# Editing a nanobody against an OmpR/PhoB-type domain

The target was an OmpR/PhoB-type domain-containing protein from Cohnella abietis, perhaps just one domain of it: MELPGLTLDFYVHSVNMGSEPIFLSKKEFSLLSYMAQNVNRAVSVDALFQLIWGTESLEDTRTVAVHISNLRKKIEVDPANPERIVTIWGTGYMLVARSALQA

The binder was a nanobody, which began with this sequence: QVQLVESGGGLVQAGGSLRLSCAASGSTFGIREMGWYRQAPGKQRDFLAVITGGGTTVYADSVKGRFTISRDNAKNTAYLQMNSLKVEDTAVYYCAAEPPTSDWNPYWGQGTQVTVSS

The predicted pose of the binder on its target:
Amino acid sequence: MELPGLTLDFYVHSVNMGSEPIFLSKKEFSLLSYMAQNVNRAVSVDALFQLIWGTESLEDTRTVAVHISNLRKKIEVDPANPERIVTIWGTGYMLVARSALQA
Amino acid sequence: QVQLVESGGGLVQAGGSLRLSCAASGSTFGIREMGWYRQAPGKQRDFLAVITGGGTTVYADSVKGRFTISRDNAKNTAYLQMNSLKVEDTAVYYCAAEPPTSDWNPYWGQGTQVTVSS
Repeated sequence: MELPGLTLDFYVHSVNMGSEPIFLSKKEFSLLSYMAQNVNRAVSVDALFQLIWGTESLEDTRTVAVHISNLRKKIEVDPANPERIVTIWGTGYMLVARSALQA
Repeated sequence: QVQLVESGGGLVQAGGSLRLSCAASGSTFGIREMGWYRQAPGKQRDFLAVITGGGTTVYADSVKGRFTISRDNAKNTAYLQMNSLKVEDTAVYYCAAEPPTSDWNPYWGQGTQVTVSS
């Protein structure tokens, strides 16, 4: 999948920012992959948690925010001022592509 | 502590335009995204637009092409230019600003009424 400045390969689980490889954990890649399939649409915290941690998990759903924070550290130019993963209050997280059409 | 004050609301005829402003004051260092939401009577608060500190914008499909969000980082102010207004745009419009922490607790303004008459 080609997004502006970001390339994902779902088969080999690889991510490149331009020509630079980015190494993600399994959960980080799953979060990014799901948001990329829903690019420019907010996905809820509950949906991300259920999909990646499962409906039987004993983890707190706040673990989603921890993994989003770690993902931002890897794919944002400035993690303190995110440009790719945006929070939409009342809805969830959104992966933004500047010129992307809605999936 | 951050306070947000919306202004620019009012009564306008369908097809008209309004520009909303949201001025942030107080401890404004590190405000991330600023956004606009609206709430019509009996409905949930709906997302309209958000702008990041770096100028990346996102719009709800219902307002794409008619509304434009912008911000002046020097003034800590966000704007919403609303063109081609419809009766369906009648609502209270709220500004939101995300703090440096991602705890799902943005600062909110008091809201400004926009009424579009036919």

Numbering runs sequentially along each chain, without any antibody scheme. Every structure and every effect on binding here was computed, not measured.

Let us look at the site. The target presented a strand, Val86 to Ile88, between loops bearing Pro82 and Glu83 at one end and Trp89 at the other. The binder's CDR1 lay against Pro82 and the strand, CDR2 hydrogen-bonded to Glu83, and CDR3 joined the framework residues Tyr37 and Trp108 around Trp89.

Each mutant was built on the best design so far, which I will call the template, and compared with it.

## Ser102→Asp

Ser102, in the binder's CDR3, had no lasting contact with the target. Aspartate here was predicted to be neutral, so the template stayed. It formed a salt bridge with target Arg72 and a hydrogen bond to target Ser69, but binder Trp104 lost its hydrogen bond to target Tyr93. Gains and losses may have cancelled.

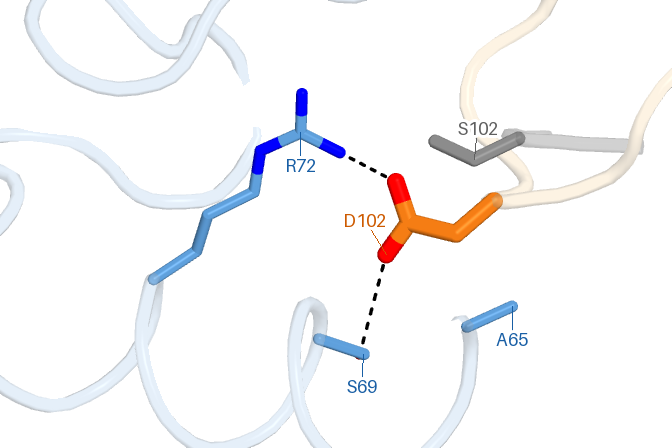
Ser102→Asp with target Ala65, Ser69 and Arg72; in the close-ups, the old side chain is gray, the new one orange and target residues blue. Here and below, any dashes link polar atoms that lie close in one sampled model; the discussion ignores those that don't recur across predictions.

## Gly54→Ser

In CDR2, Gly54 hydrogen-bonded to target Glu83 through its backbone. The calculation strongly disfavored serine, and the edit was dropped. No reliable complex emerged, leaving us no contacts from which to read a cause.

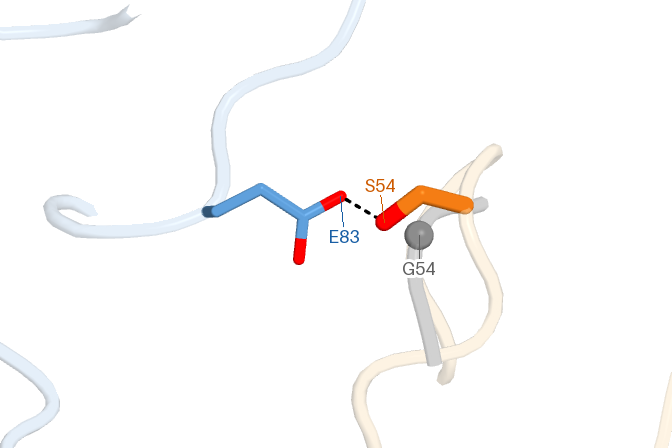
Gly54→Ser beside target Glu83.

## Arg32→Gln

Arg32 of CDR1 rested on target Pro82, close to the like charge of target Arg72. Glutamine left predicted binding about the same and was not kept. It still touched Pro82 and bonded to the backbone of target Pro79. Removing the charge probably relieved some repulsion, but CDR2 also lost its hydrogen bonds to target Glu83, which may have offset that.

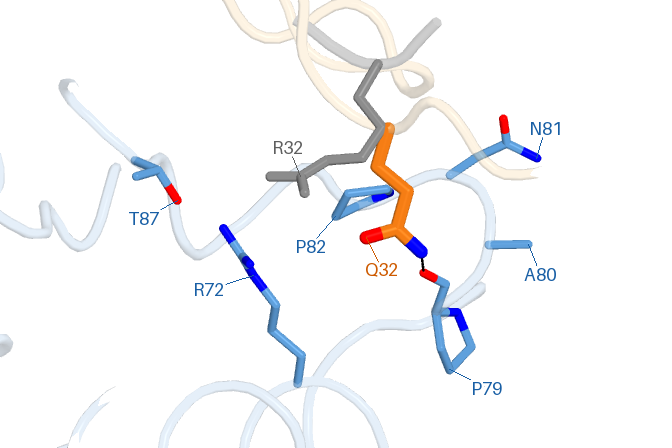
Arg32→Gln with target Arg72, Pro79, Pro82 and neighbors.

## Glu33→Tyr

Next door, Glu33 lay against target Val86 and hydrogen-bonded to the backbone of target Thr87. Tyrosine was predicted to be beneficial, and this mutant became the template. The ring packed against both residues, while a hydrogen bond reached the backbone of target Pro82. An aromatic face probably suited the nonpolar surface around Val86 better than a carboxylate, which is costly to strip of water.

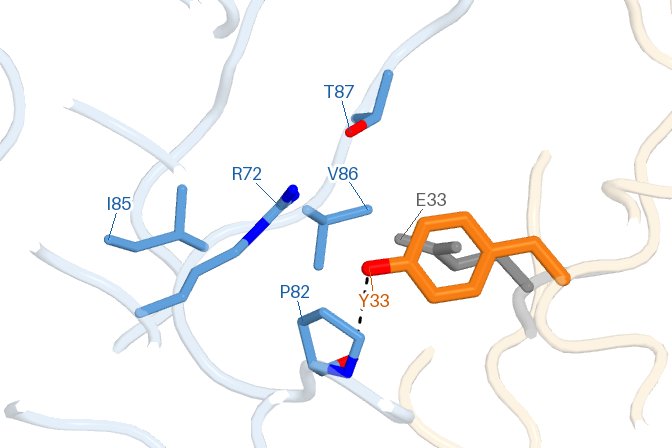
Glu33→Tyr with target Pro82, Val86, Thr87 and neighbors.

## Ala96→Pro

Ala96, at the base of CDR3, made no consistent contact. The calculation favored proline, which joined Tyr33 in the template. It packed against target Trp89, and the nanobody shifted: its Ile31 met target Asn81, its Tyr37 met target Ile88, and its Arg32 left the vicinity of target Arg72. Proline restricts the backbone, so it may have helped by setting the loop's shape as much as by touching Trp89.

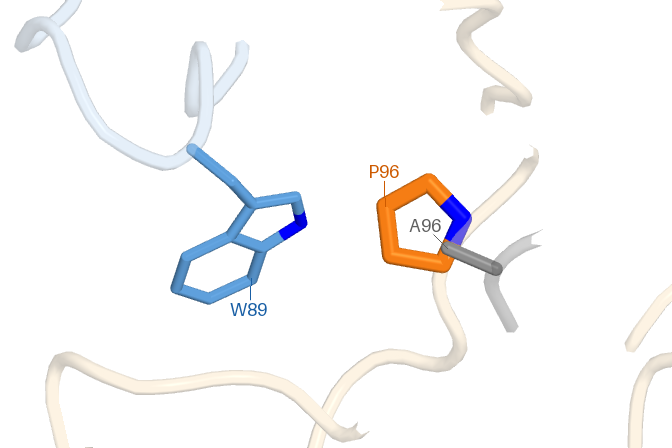
Ala96→Pro with target Trp89.

## Glu98→Leu

Glu98 of CDR3 also leaned on target Trp89. Leucine was predicted to weaken binding sharply and was discarded. It still touched the tryptophan, but the pose moved, separating binder Ile31 from target Asn81 and binder Phe47 from target Met94. Glutamate may have supported the template's arrangement; a greasier neighbor for Trp89 was no substitute.

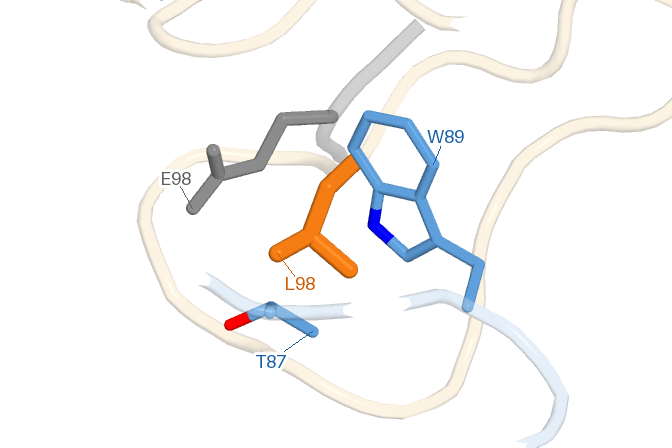
Glu98→Leu with target Thr87 and Trp89.

## Tyr33→Phe

By now, binder Tyr33 packed against target Pro82, Val86 and Thr87, and hydrogen-bonded to Thr87. Phenylalanine was neutral in the calculation, so tyrosine stayed. In a shifted pose, the ring kept that packing and added target Arg72, without the hydrogen bonds. This suggested that the ring mattered more than the hydroxyl.

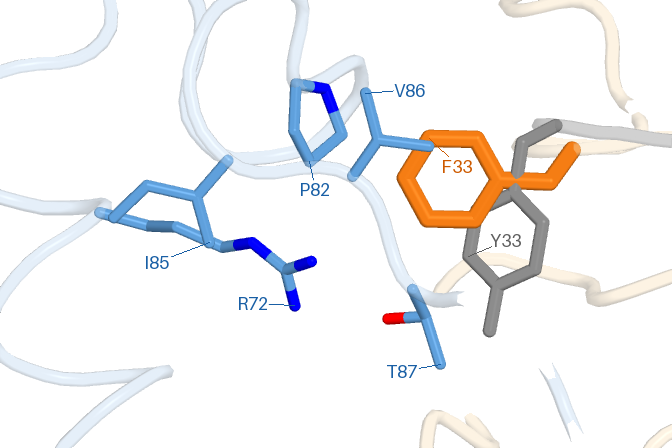
Tyr33→Phe, with the old binder overlaid on the new pose, near target Arg72, Pro82, Val86 and Thr87.

## Thr56→Trp

Thr56 of CDR2 sat against target Val96 and Arg98. With tryptophan, predicted binding hardly changed, and the template stood. The large ring lay on target Ala97 and Arg98 instead, apparently trading one contact for another.

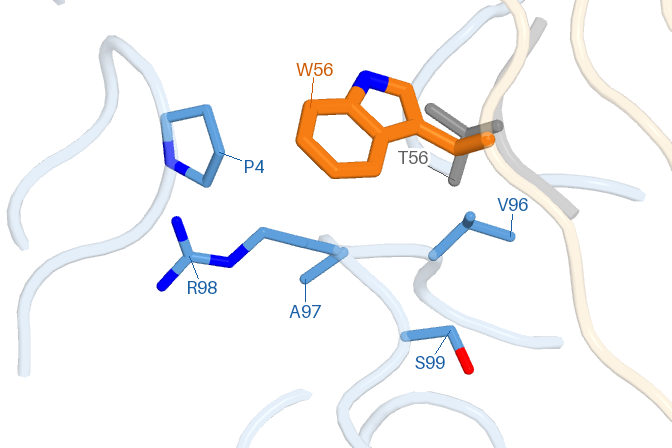
Thr56→Trp with target Val96, Ala97, Arg98 and neighbors.

## Thr52→Asp

Thr52, also in CDR2, hydrogen-bonded to target Glu83. Aspartate was predicted to be strongly deleterious and was rejected. The complex could not be modelled with confidence, but the chemistry suggests a reason: a hydrogen-bond donor had given way to a negative charge facing another negative charge.

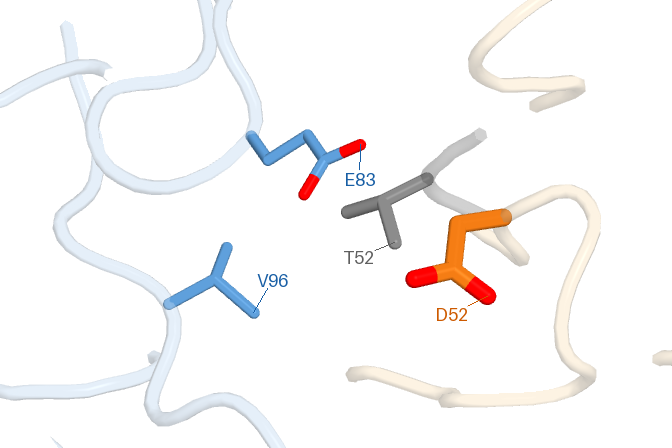
Thr52→Asp with target Glu83 and Val96.

## Tyr33→His

Here we returned to binder Tyr33, with its packing on target Pro82, Val86 and Thr87 and its bonds to Thr87. The calculation neither favored nor disfavored histidine, and tyrosine remained. The smaller ring kept only the Val86 contact. All three rings tried here shared that contact, so a flat side chain over Val86 may have been enough.

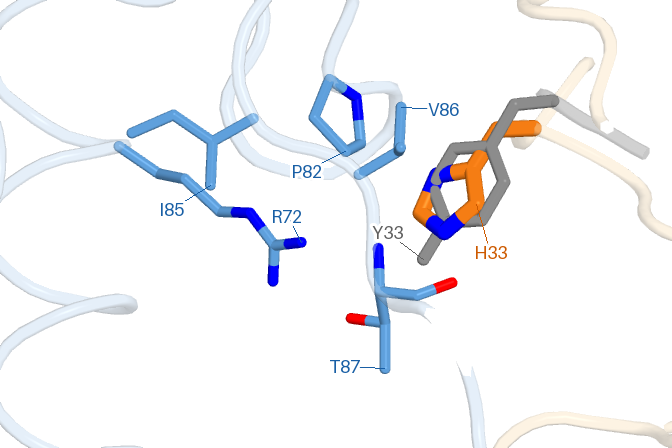
Tyr33→His with target Pro82, Val86, Thr87 and neighbors.

## Thr52→Ser

This edit removed only a methyl group from binder Thr52, the hydrogen-bond partner of target Glu83. It was predicted to weaken binding and was not adopted. Serine kept the bond, but the pose shifted, returning binder Arg32 toward target Arg72 and parting binder Tyr37 from target Ile88. The hydroxyl alone seemed insufficient; threonine's branch may have helped hold the loop in place.

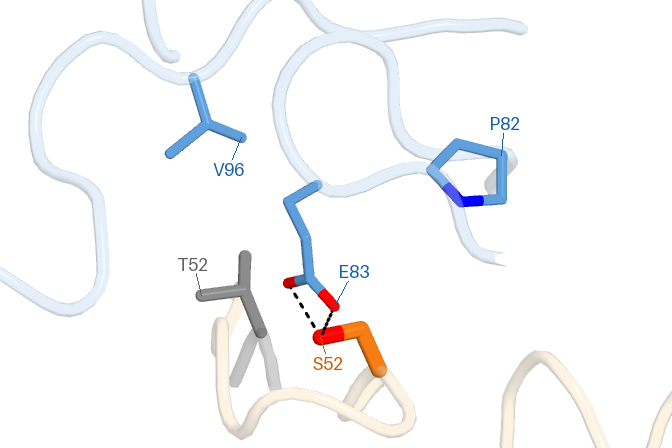
Thr52→Ser with target Pro82, Glu83 and Val96.

## Pro99→Val

Pro99 of CDR3 touched target Trp89. For valine the prediction was neutral, and proline was retained. Valine made no persistent contact, but the nanobody resettled with its Tyr33 and Val50 against Trp89, perhaps making up the loss.

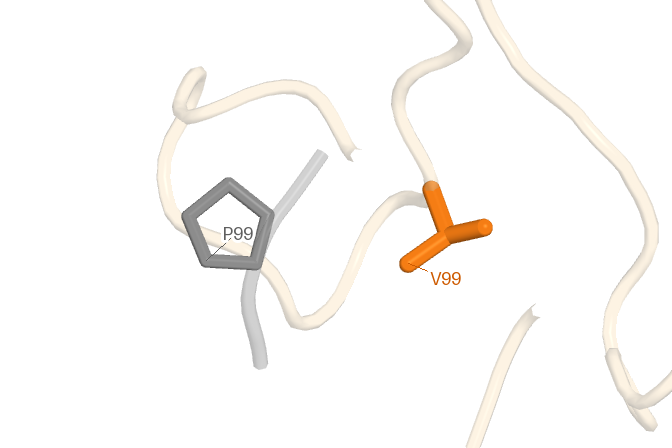
Pro99→Val, with the old binder overlaid on the new pose and no target residue near enough to draw.

## Pro106→Thr

Further along CDR3, Pro106 was another neighbor of target Trp89. Threonine had no appreciable predicted effect and was not carried forward. The contact disappeared, so it had probably contributed little, with several other binder residues already surrounding that ring.

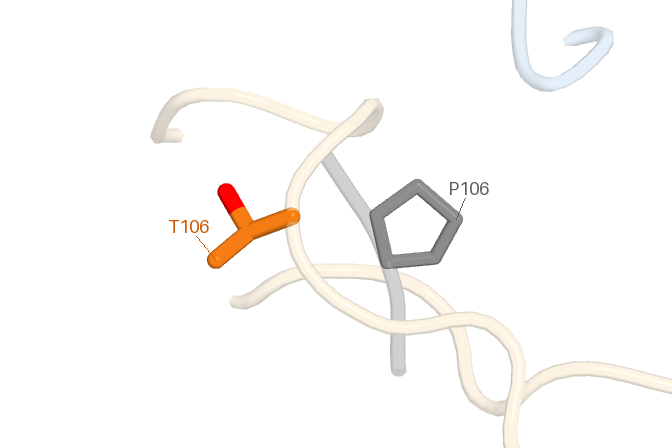
Pro106→Thr, with the old binder overlaid on the new pose and no target residue close enough to show.

## Gly55→Trp

Gly55 of CDR2 had no regular partner on the target. Tryptophan was predicted to be neutral, leaving the template as it was. It only grazed target Arg98, which also gained a bond to the backbone of binder Gly54. Most of the added bulk probably went unused.

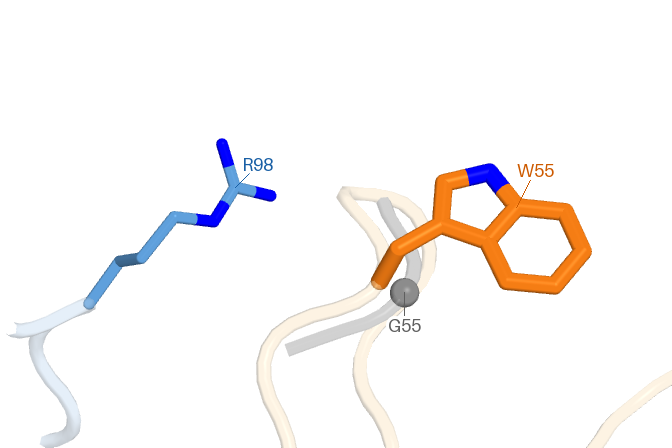
Gly55→Trp with target Arg98.

## Gly54→Arg

We came back to binder Gly54 and its backbone bond to target Glu83. Arginine was predicted to strengthen binding and entered the template. It kept that bond, packed against Glu83 and added a backbone bond to target Arg98, while binder Thr57 gained a hydrogen bond to target Gln102. Binder Pro96 and Trp104 lost touch with target Trp89.

A long, positive side chain plausibly suited the acidic Glu83, although no salt bridge appeared. Serine had fared badly here on an earlier template, but clearly the position did not require glycine.

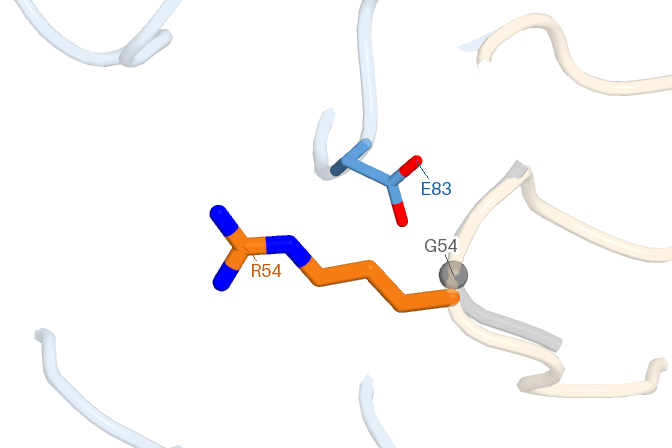
Gly54→Arg beside target Glu83.

## Val58→Leu

Val58 of CDR2 nestled against target Asn40, Met94 and Val96. Leucine was heavily disfavored by the calculation, so valine stayed. It touched the same residues, yet binder Arg54 lost its bond to target Arg98, and binder Thr57 its bonds to target Gln102. The longer side chain may have displaced this edge of CDR2 from a snug fit.

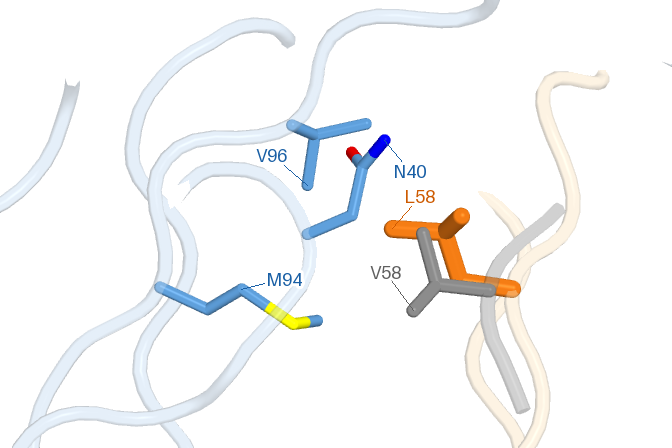
Val58→Leu with target Asn40, Met94 and Val96.

## Trp104→Glu

In this template, Trp104 of CDR3 lay on the target's helical residues Arg62 and Ala65. Glutamate was predicted to be neutral and was not kept. It merely brushed target Trp89. Since losing so large a ring made little difference, the helix contact was probably peripheral.

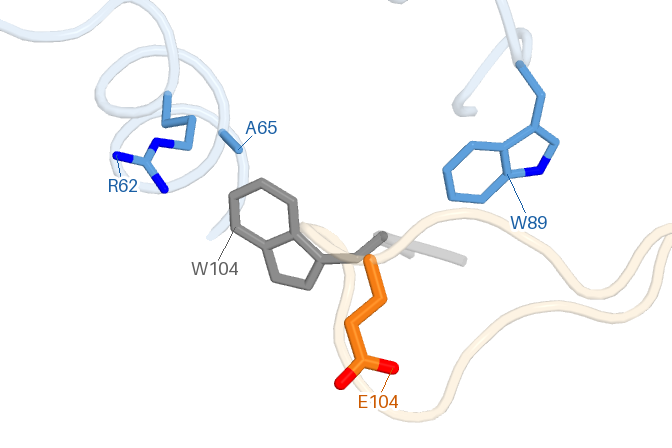
Trp104→Glu with target Arg62, Ala65 and Trp89.

## Pro99→Leu

Binder Pro99 no longer had a steady contact with the target. The calculation found leucine deleterious, and proline remained. Leucine made no contact either, yet over in CDR2 the bonds to target Arg98 and Gln102 were lost. Valine had been tolerated on an earlier template, and local contacts did not explain the difference.

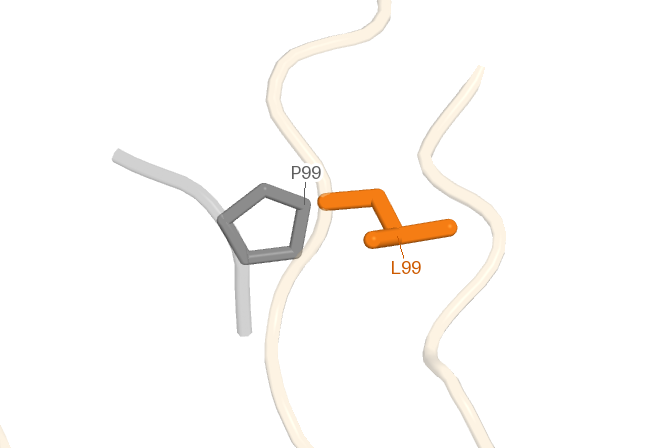
Pro99→Leu, with the old binder overlaid on the new pose and no target residue within drawing range.

## The resulting design

The best design overall carried Glu33→Tyr, Ala96→Pro and Gly54→Arg: QVQLVESGGGLVQAGGSLRLSCAASGSTFGIRYMGWYRQAPGKQRDFLAVITGRGTTVYADSVKGRFTISRDNAKNTAYLQMNSLKVEDTAVYYCPAEPPTSDWNPYWGQGTQVTVSS

The calculation favored it strongly over the starting nanobody and modelled its interface with confidence.

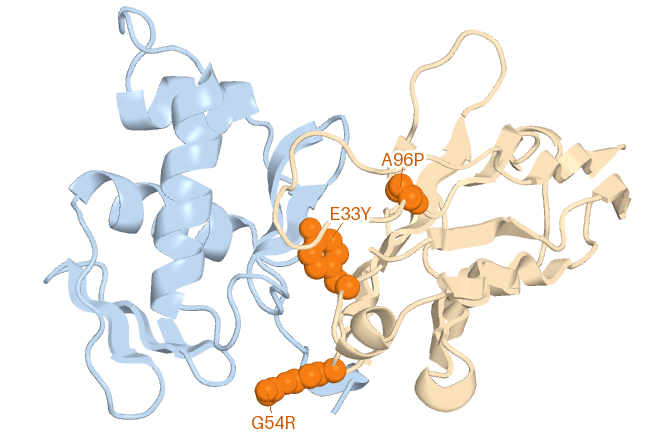
The final complex, with the target pale blue, the binder pale orange and side chains that differ from the start as orange spheres.

## What this target wants from a binder

The predictions favored an aromatic ring at binder position 33, over target Val86; tyrosine, phenylalanine and histidine served about equally. Around target Glu83, they favored threonine at binder position 52 and arginine at 54. Against target Asn40, Met94 and Val96, they preferred the compact Val58 to leucine.

Target Ile88 and Trp89 were covered by the framework's aromatic Tyr37, Phe47 and Trp108, which were never varied. In nearby CDR3, the predictions favored proline at 96 and keeping glutamate at 98, possibly for their influence on the pose. Binder positions 32, 55, 56, 102, 104 and 106 each tolerated the edit tried, without a predicted gain.

The edits to avoid, by these calculations, were aspartate or serine at binder position 52, serine at 54, and leucine at 58, 98 or 99. Neither extra bulk nor a new salt bridge was enough in itself, and several disfavored edits kept their own contacts while disturbing others. The predictions favored side chains that suited their local patch and let the rest of the nanobody sit well.